# Fitting a nanobody to the helical face of an RWD domain

The surface this nanobody covered was mostly one face of a helix near the target's N-terminus, charged at one end and hydrophobic toward the other, together with part of a later helix and nearby loops. The target was an RWD domain-containing protein from Protostomia. All structures were models, and every verdict on binding was a prediction drawn from them, not a measurement.

Target sequence: MACLARLKEDIRVLETAFPRVHNRFQVLTATVDELTCRFIGRNGEKFDVQANITETYPQTAPIWFSDSEDASTLGIVGELANTKPEQFNILYQTKLLIEGYADSMI

Starting nanobody: EVQLVESGGGVVQPGGSLRLSCVASRITVSMDNMAWYRQTPGNQRDWLATITPYDIEFYADSVKGRFTVSRDNAKNTVYLQMNSLRPEDTALYYCRDLNGDYWGQGTLVTVSS

A model of the two together, with the target as the first chain:
Amino acid sequence: MACLARLKEDIRVLETAFPRVHNRFQVLTATVDELTCRFIGRNGEKFDVQANITETYPQTAPIWFSDSEDASTLGIVGELANTKPEQFNILYQTKLLIEGYADSMI
Amino acid sequence: EVQLVESGGGVVQPGGSLRLSCVASRITVSMDNMAWYRQTPGNQRDWLATITPYDIEFYADSVKGRFTVSRDNAKNTVYLQMNSLRPEDTALYYCRDLNGDYWGQGTLVTVSS
Repeated sequence: MACLARLKEDIRVLETAFPRVHNRFQVLTATVDELTCRFIGRNGEKFDVQANITETYPQTAPIWFSDSEDASTLGIVGELANTKPEQFNILYQTKLLIEGYADSMI
Repeated sequence: EVQLVESGGGVVQPGGSLRLSCVASRITVSMDNMAWYRQTPGNQRDWLATITPYDIEFYADSVKGRFTVSRDNAKNTVYLQMNSLRPEDTALYYCRDLNGDYWGQGTLVTVSS
């Protein structure tokens, strides 16, 4: 399946760039349609967010969500609604989230 | 058979610049995740940079700001522009196709006064 193969290769890029001990971003789990990521703020605070990957990836954006009610987390995830189709890939979207958590953490 | 051929290595003084090239055959560099690694004797290959089909670039912290990965799709070639070179950048540099796990033979960079 083409979208599954693309997703696997994109996750491999993330895992190469962000090894499991990386101090800002970690891939915790990855399945055929779901990704769990940890974002680590400058103060060491950890936020876990989940992405559901749609069948038409990357023509359609991943759906990110968090159980957190923290306004900063919801705001950062909400900024993904402003992405353009060429930015729907998980690589671009994780870079946006990493930058957002860096900016929002005191 | 897939081939990746690196070139552009050489001897350069500290602070100097080099551009490495990786010419690919039997794969299309614009469709795969293409990466640069380096290796010093007795050590594992260290990842340096990746360029993706989305034109997104990733860099190891040790080279961020000094190295730039790019590609020329018409020439099926990936580049590594290396600026502000330091003696610790001395290594054998490899191009890698991450999708197929193919490696080139490497090109030697020596940074020495």

Numbering runs sequentially along each chain, not by an antibody scheme. Every mutation was made in the nanobody, and each candidate was built on the running best and compared with it.

## The rim at target Arg6 and Arg12

The first candidate combined Met31→Ser + Pro53→Val, in CDR1 and CDR2. Both old residues only grazed the target's Arg6. Computed binding went up, and the pair was carried forward. Val53 now rested against Arg6 while Ser31 remained marginal, though the nanobody's Asn33 lost a hydrogen bond to target Glu9 and its Phe58 lost touch with target Leu14. Valine may have suited arginine's hydrocarbon stem, but neither mutation was tested alone.

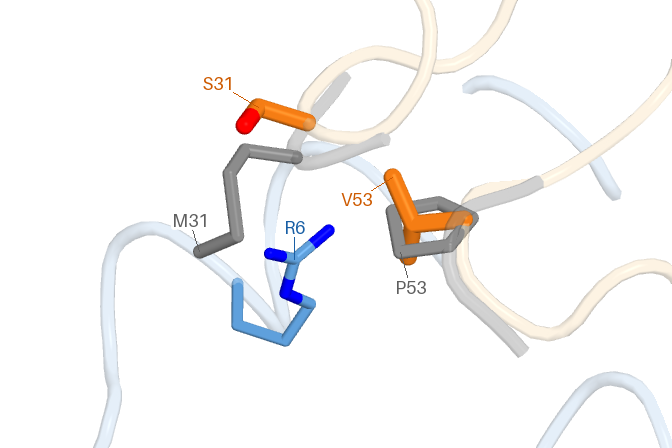
Met31→Ser + Pro53→Val beside target Arg6, with old side chains gray, new ones orange and target residues blue. The close-ups each come from a single predicted structure, whose polar contacts are dashed; some don't hold up in repeat predictions, and the text doesn't count them.

Leu98→Ile altered a CDR3 residue whose backbone hydrogen-bonded to target Arg12. This was expected to hurt. The bond survived, so the contacts left the decline unexplained.

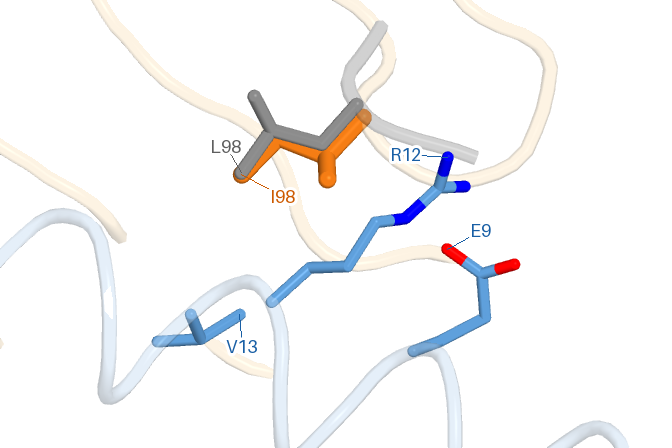
Leu98→Ile with target Glu9, Arg12 and Val13.

## The hydrophobic patch around target Val13

Phe58→Met replaced a CDR2 ring that lay against the target's Val13, Ala17, Phe18, Leu91 and Lys95. Computed binding fell sharply. Methionine merely brushed the first three, suggesting that a flexible chain could not cover the patch as a broad ring did.

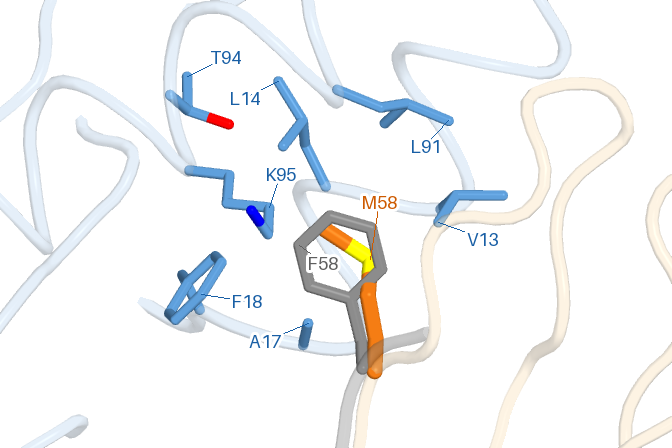
Phe58→Met among target Val13, Ala17, Phe18, Leu91 and Lys95.

Next came Asn33→Arg + Leu98→Asn. In CDR1, Asn33 had leaned on target Val13, while Leu98 made its backbone bond to Arg12. The pair was expected to hurt badly, and no reliable binding pose emerged. A long, charged arginine might fit poorly beside valine, but either mutation could have been responsible.

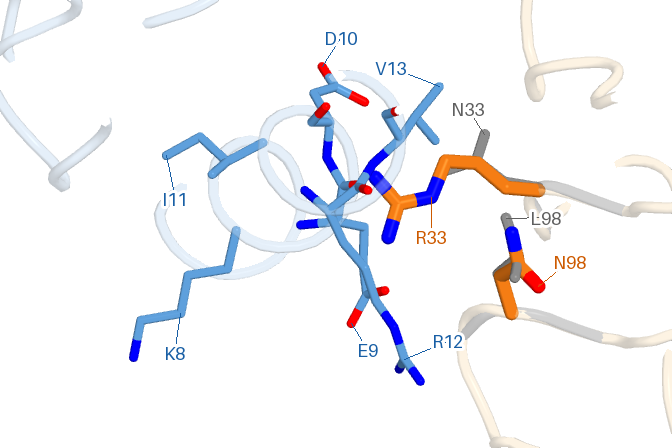
Asn33→Arg + Leu98→Asn overlaid on the earlier pose, near target Glu9, Arg12 and Val13.

Asn33→Lys + Phe58→Ile changed two residues that both touched target Val13, the ring also spanning the rest of the patch. Down went computed binding, by a wide margin. The model could not place the nanobody with confidence, perhaps because charge arrived at a hydrophobic surface just as the ring left.

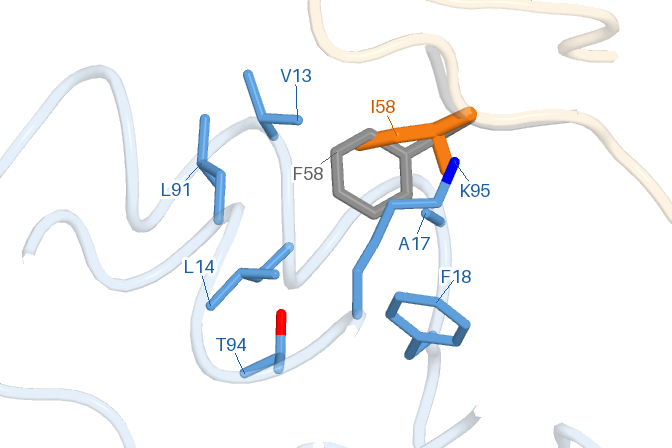
The Phe58→Ile half of the pair overlaid on the earlier pose, with target Val13, Phe18 and Leu91.

## CDR2 between target Asp10 and Leu91

The nanobody's Tyr54 hydrogen-bonded to target Asp10 and nestled against Asp10, Asn89 and Leu91. Tyr54→Gln sent computed binding steeply down. Glutamine held no stable contact and the nanobody shifted, pulling its Thr50 and Phe58 off target Val13 and its Asn99 off Glu9. Tyrosine had apparently helped fix the whole orientation.

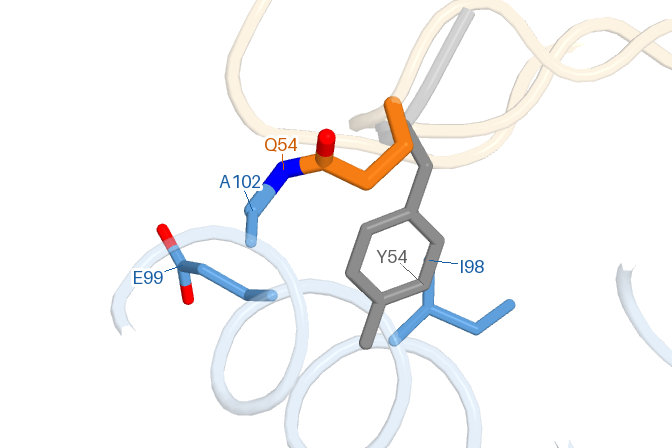
Tyr54→Gln with the old nanobody overlaid on the new pose, near the target's Ile98, Glu99 and Ala102.

Phe58→Ile then appeared alone, again replacing the ring that stretched from target Val13 to Lys95. It was expected to hurt greatly. Isoleucine only skimmed Val13, the pose moved, and the nanobody's Thr50 lost its own Val13 contact. Hydrophobicity without the ring's reach seemed insufficient.

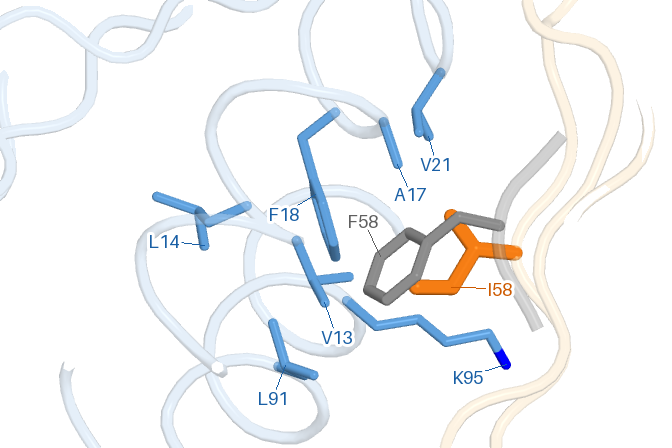
Phe58→Ile with target Val13, Ala17, Phe18 and Leu91.

Tyr54→Met + Arg96→Trp removed both the Asp10-bonded tyrosine and a CDR3 arginine sitting near the target's like-charged Arg12. Computed binding plunged, leaving no trustworthy pose. Any benefit from easing the repulsion could have been masked by losing tyrosine or adding bulky tryptophan.

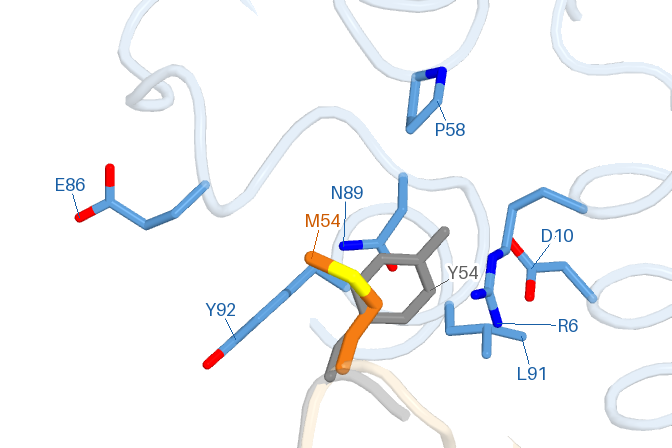
The Tyr54→Met half of the pair overlaid on the earlier pose, with target Asp10, Asn89 and Leu91.

## The acidic pair, target Glu9 and Asp10

In CDR3, Asn99→Ser shortened a side chain resting on target Glu9. Computed binding stayed about level, so the running best stood. Serine hydrogen-bonded to Glu9, but the nanobody's Thr50 came off target Val13, and the two effects may have cancelled.

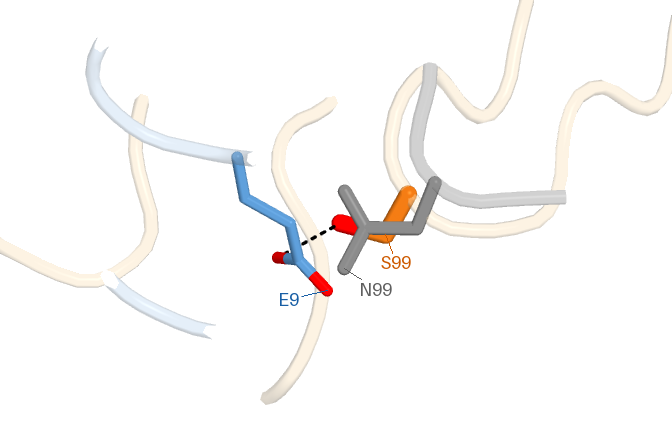
Asn99→Ser beside target Glu9.

Tyr54→His put a smaller polar ring in place of the one touching target Asp10, Asn89 and Leu91. The swap was expected to hurt severely and yielded no dependable pose. Histidine can donate a hydrogen bond, but probably lacked tyrosine's reach.

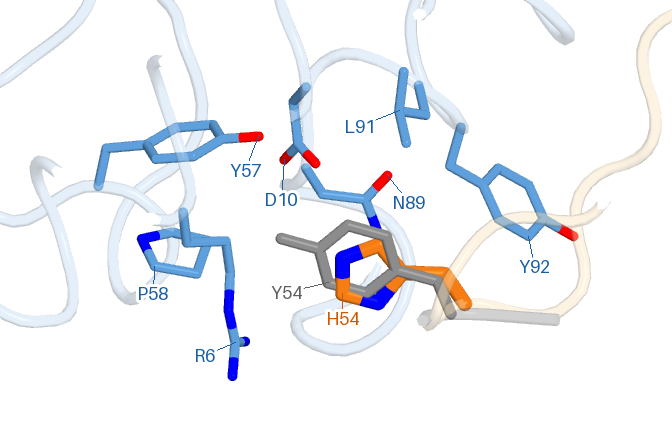
Tyr54→His with target Asp10, Asn89 and Leu91.

Tyr54→Gly + Leu98→Phe stripped away the side chain bonded to target Asp10 and enlarged the residue whose backbone held Arg12. A large drop in computed binding followed, and placement became uncertain. Losing tyrosine could have sufficed, so this said little about Phe98.

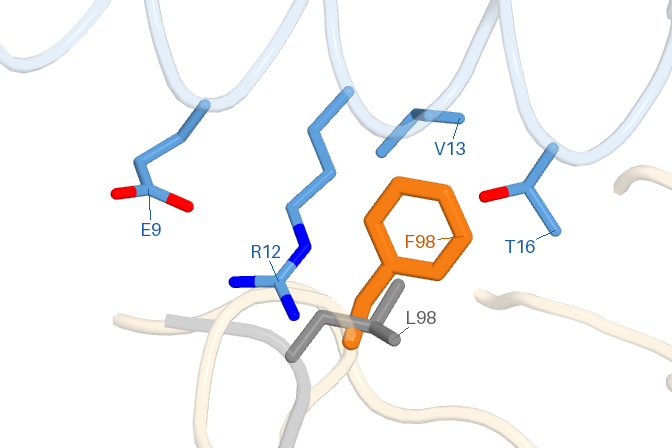
The Leu98→Phe half of the pair overlaid on the earlier pose, with target Glu9, Arg12, Val13 and Thr16.

## Around target Leu91

Ile56→Leu moved the branch point of a CDR2 side chain lying on the target's Leu91, Tyr92 and Lys95. It was expected to help, and this candidate became the running best. Leucine kept the same three partners, so the contacts offered no explanation, though its shape may have fitted more comfortably.

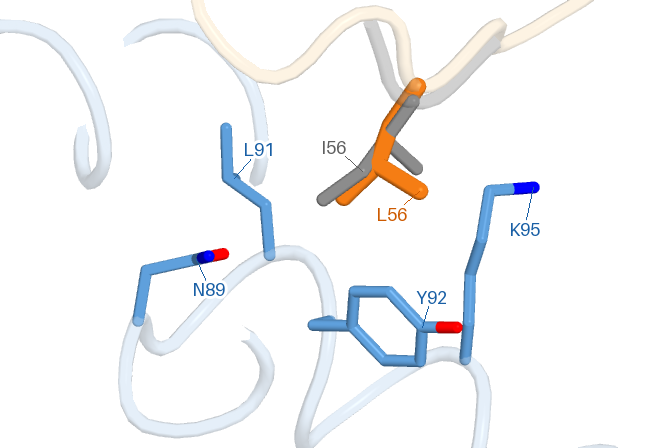
Ile56→Leu against target Leu91, Tyr92 and Lys95.

Tyr54→Phe deleted just the hydroxyl from a residue that now touched target Arg6 as well as Asp10, Asn89 and Leu91. Computed binding went far down. With no credible pose despite an intact ring, the hydrogen bond to Asp10 looked central to tyrosine's role.

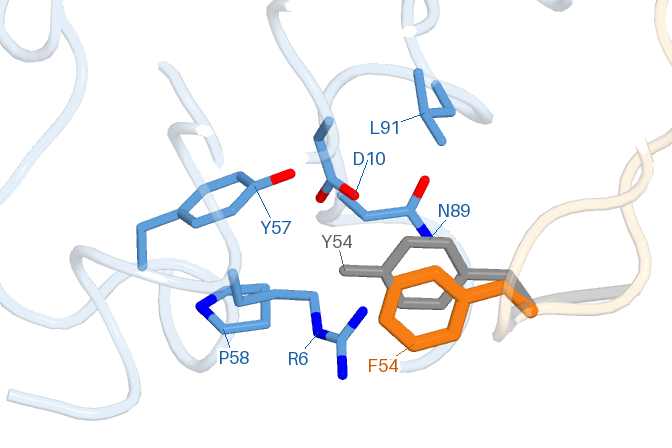
Tyr54→Phe overlaid on the earlier pose, with target Arg6, Asp10, Asn89 and Leu91.

Tyr54→Leu offered those same four target residues an aliphatic side chain. This was expected to hurt heavily, and the model found no convincing arrangement. Leucine presumably supplied neither the flat surface nor a donor for Asp10.

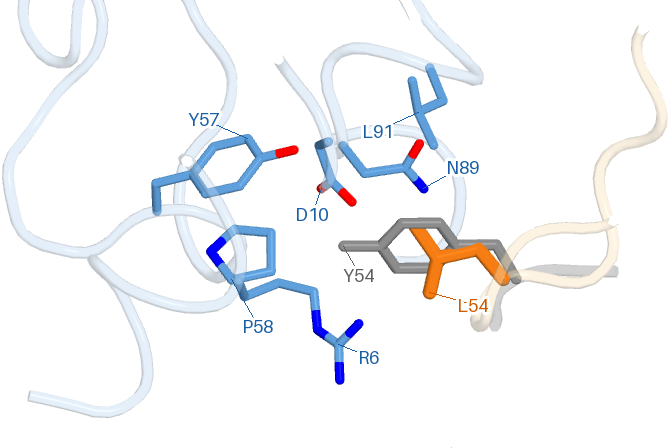
Tyr54→Leu overlaid on the earlier pose, facing target Asp10, Asn89 and Leu91.

Thr52→Ser trimmed a methyl group from a CDR2 residue in contact with target Leu91. Computed binding rose, and serine joined the running best. It scarcely reached Leu91, and the nanobody's Tyr54 lost its Arg6 contact. Fewer contacts did not account for the gain, but the smaller residue may have let the loop settle.

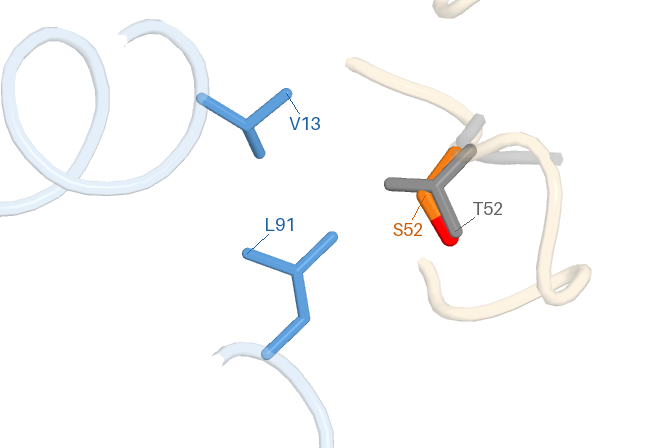
Thr52→Ser near target Val13 and Leu91.

Tyr54→Arg + Phe58→Leu replaced both CDR2 rings flanking target Leu91, one bonded to Asp10 and the other covering the hydrophobic patch. Together they were expected to hurt a great deal, and no firm pose resulted. Arginine can pair with aspartate, but that apparently could not make up for two missing rings.

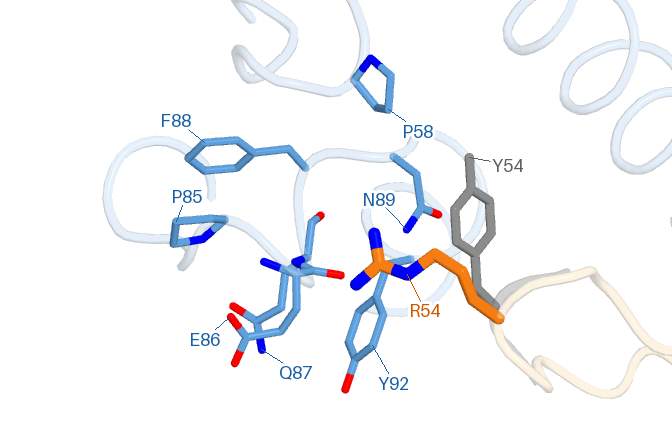
The Tyr54→Arg half of the pair overlaid on the earlier pose, near target Pro58, Asn89 and Tyr92.

## Opposite target Val13

Thr50→His enlarged a small CDR2 residue that sat against target Val13. Computed binding dropped a long way. No well-defined pose remained, possibly because the ring crowded the helix.

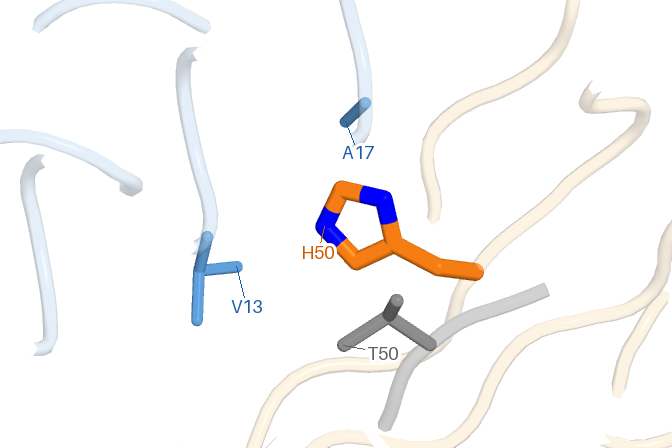
Thr50→His with target Val13 and Ala17.

Thr50→Tyr brought a still larger ring to that Val13 contact. It was expected to hurt substantially. Yet tyrosine touched target Val13 and Thr16 and hydrogen-bonded to Thr16, so the new contacts did not explain the loss. As with histidine, bulk may have disturbed the surrounding fit.

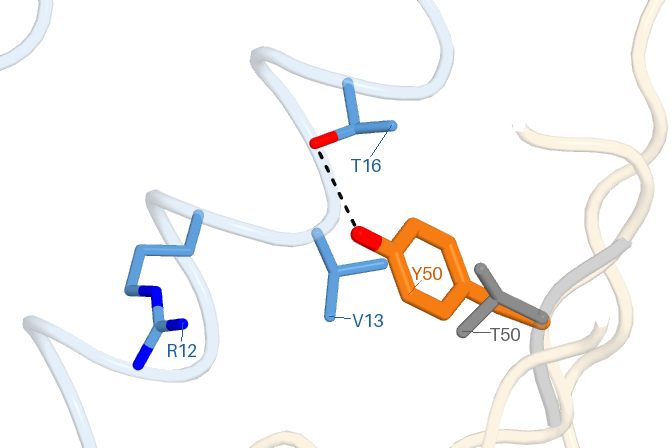
Thr50→Tyr with target Arg12, Val13 and Thr16.

## The whole interface

The best design overall carried Met31→Ser + Thr52→Ser + Pro53→Val + Ile56→Leu. Its computed binding was far above the starting nanobody's, and its interface was modelled with confidence.

Final nanobody: EVQLVESGGGVVQPGGSLRLSCVASRITVSSDNMAWYRQTPGNQRDWLATISVYDLEFYADSVKGRFTVSRDNAKNTVYLQMNSLRPEDTALYYCRDLNGDYWGQGTLVTVSS

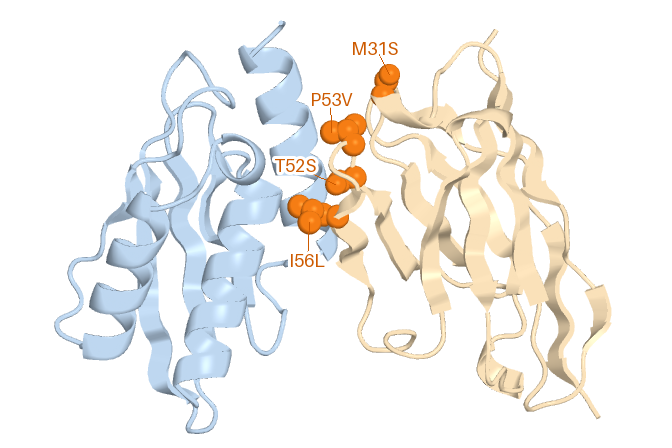
The final complex, with the target pale blue, the nanobody pale orange and side chains that differ from the start as orange spheres.

The predictions favored two aromatic anchors on the nanobody: Tyr54, with its hydroxyl available to target Asp10, and Phe58, spread across target Val13, Ala17, Phe18, Leu91 and Lys95. Around them, modest side chains did best: threonine at 50, serine at 52, and leucine at 56 against target Leu91, Tyr92 and Lys95. Val53 met target Arg6, though its benefit was never separated from Ser31's.

Further support came from the nanobody's framework Trp47 on target Thr16 and Ala17, its Asn33 and Asn99 hydrogen-bonding to Glu9, and the backbones of its Glu57 and Leu98 bonding to Lys95 and Arg12. Position 99 accepted either small polar residue tried, while the value of removing Arg96's like charge remained unresolved.

The predictions argued against replacing either anchor, even with a close relative, and against a ring at 50 or isoleucine at 98. Long cationic residues at 33 were suspect too, though tested only in pairs.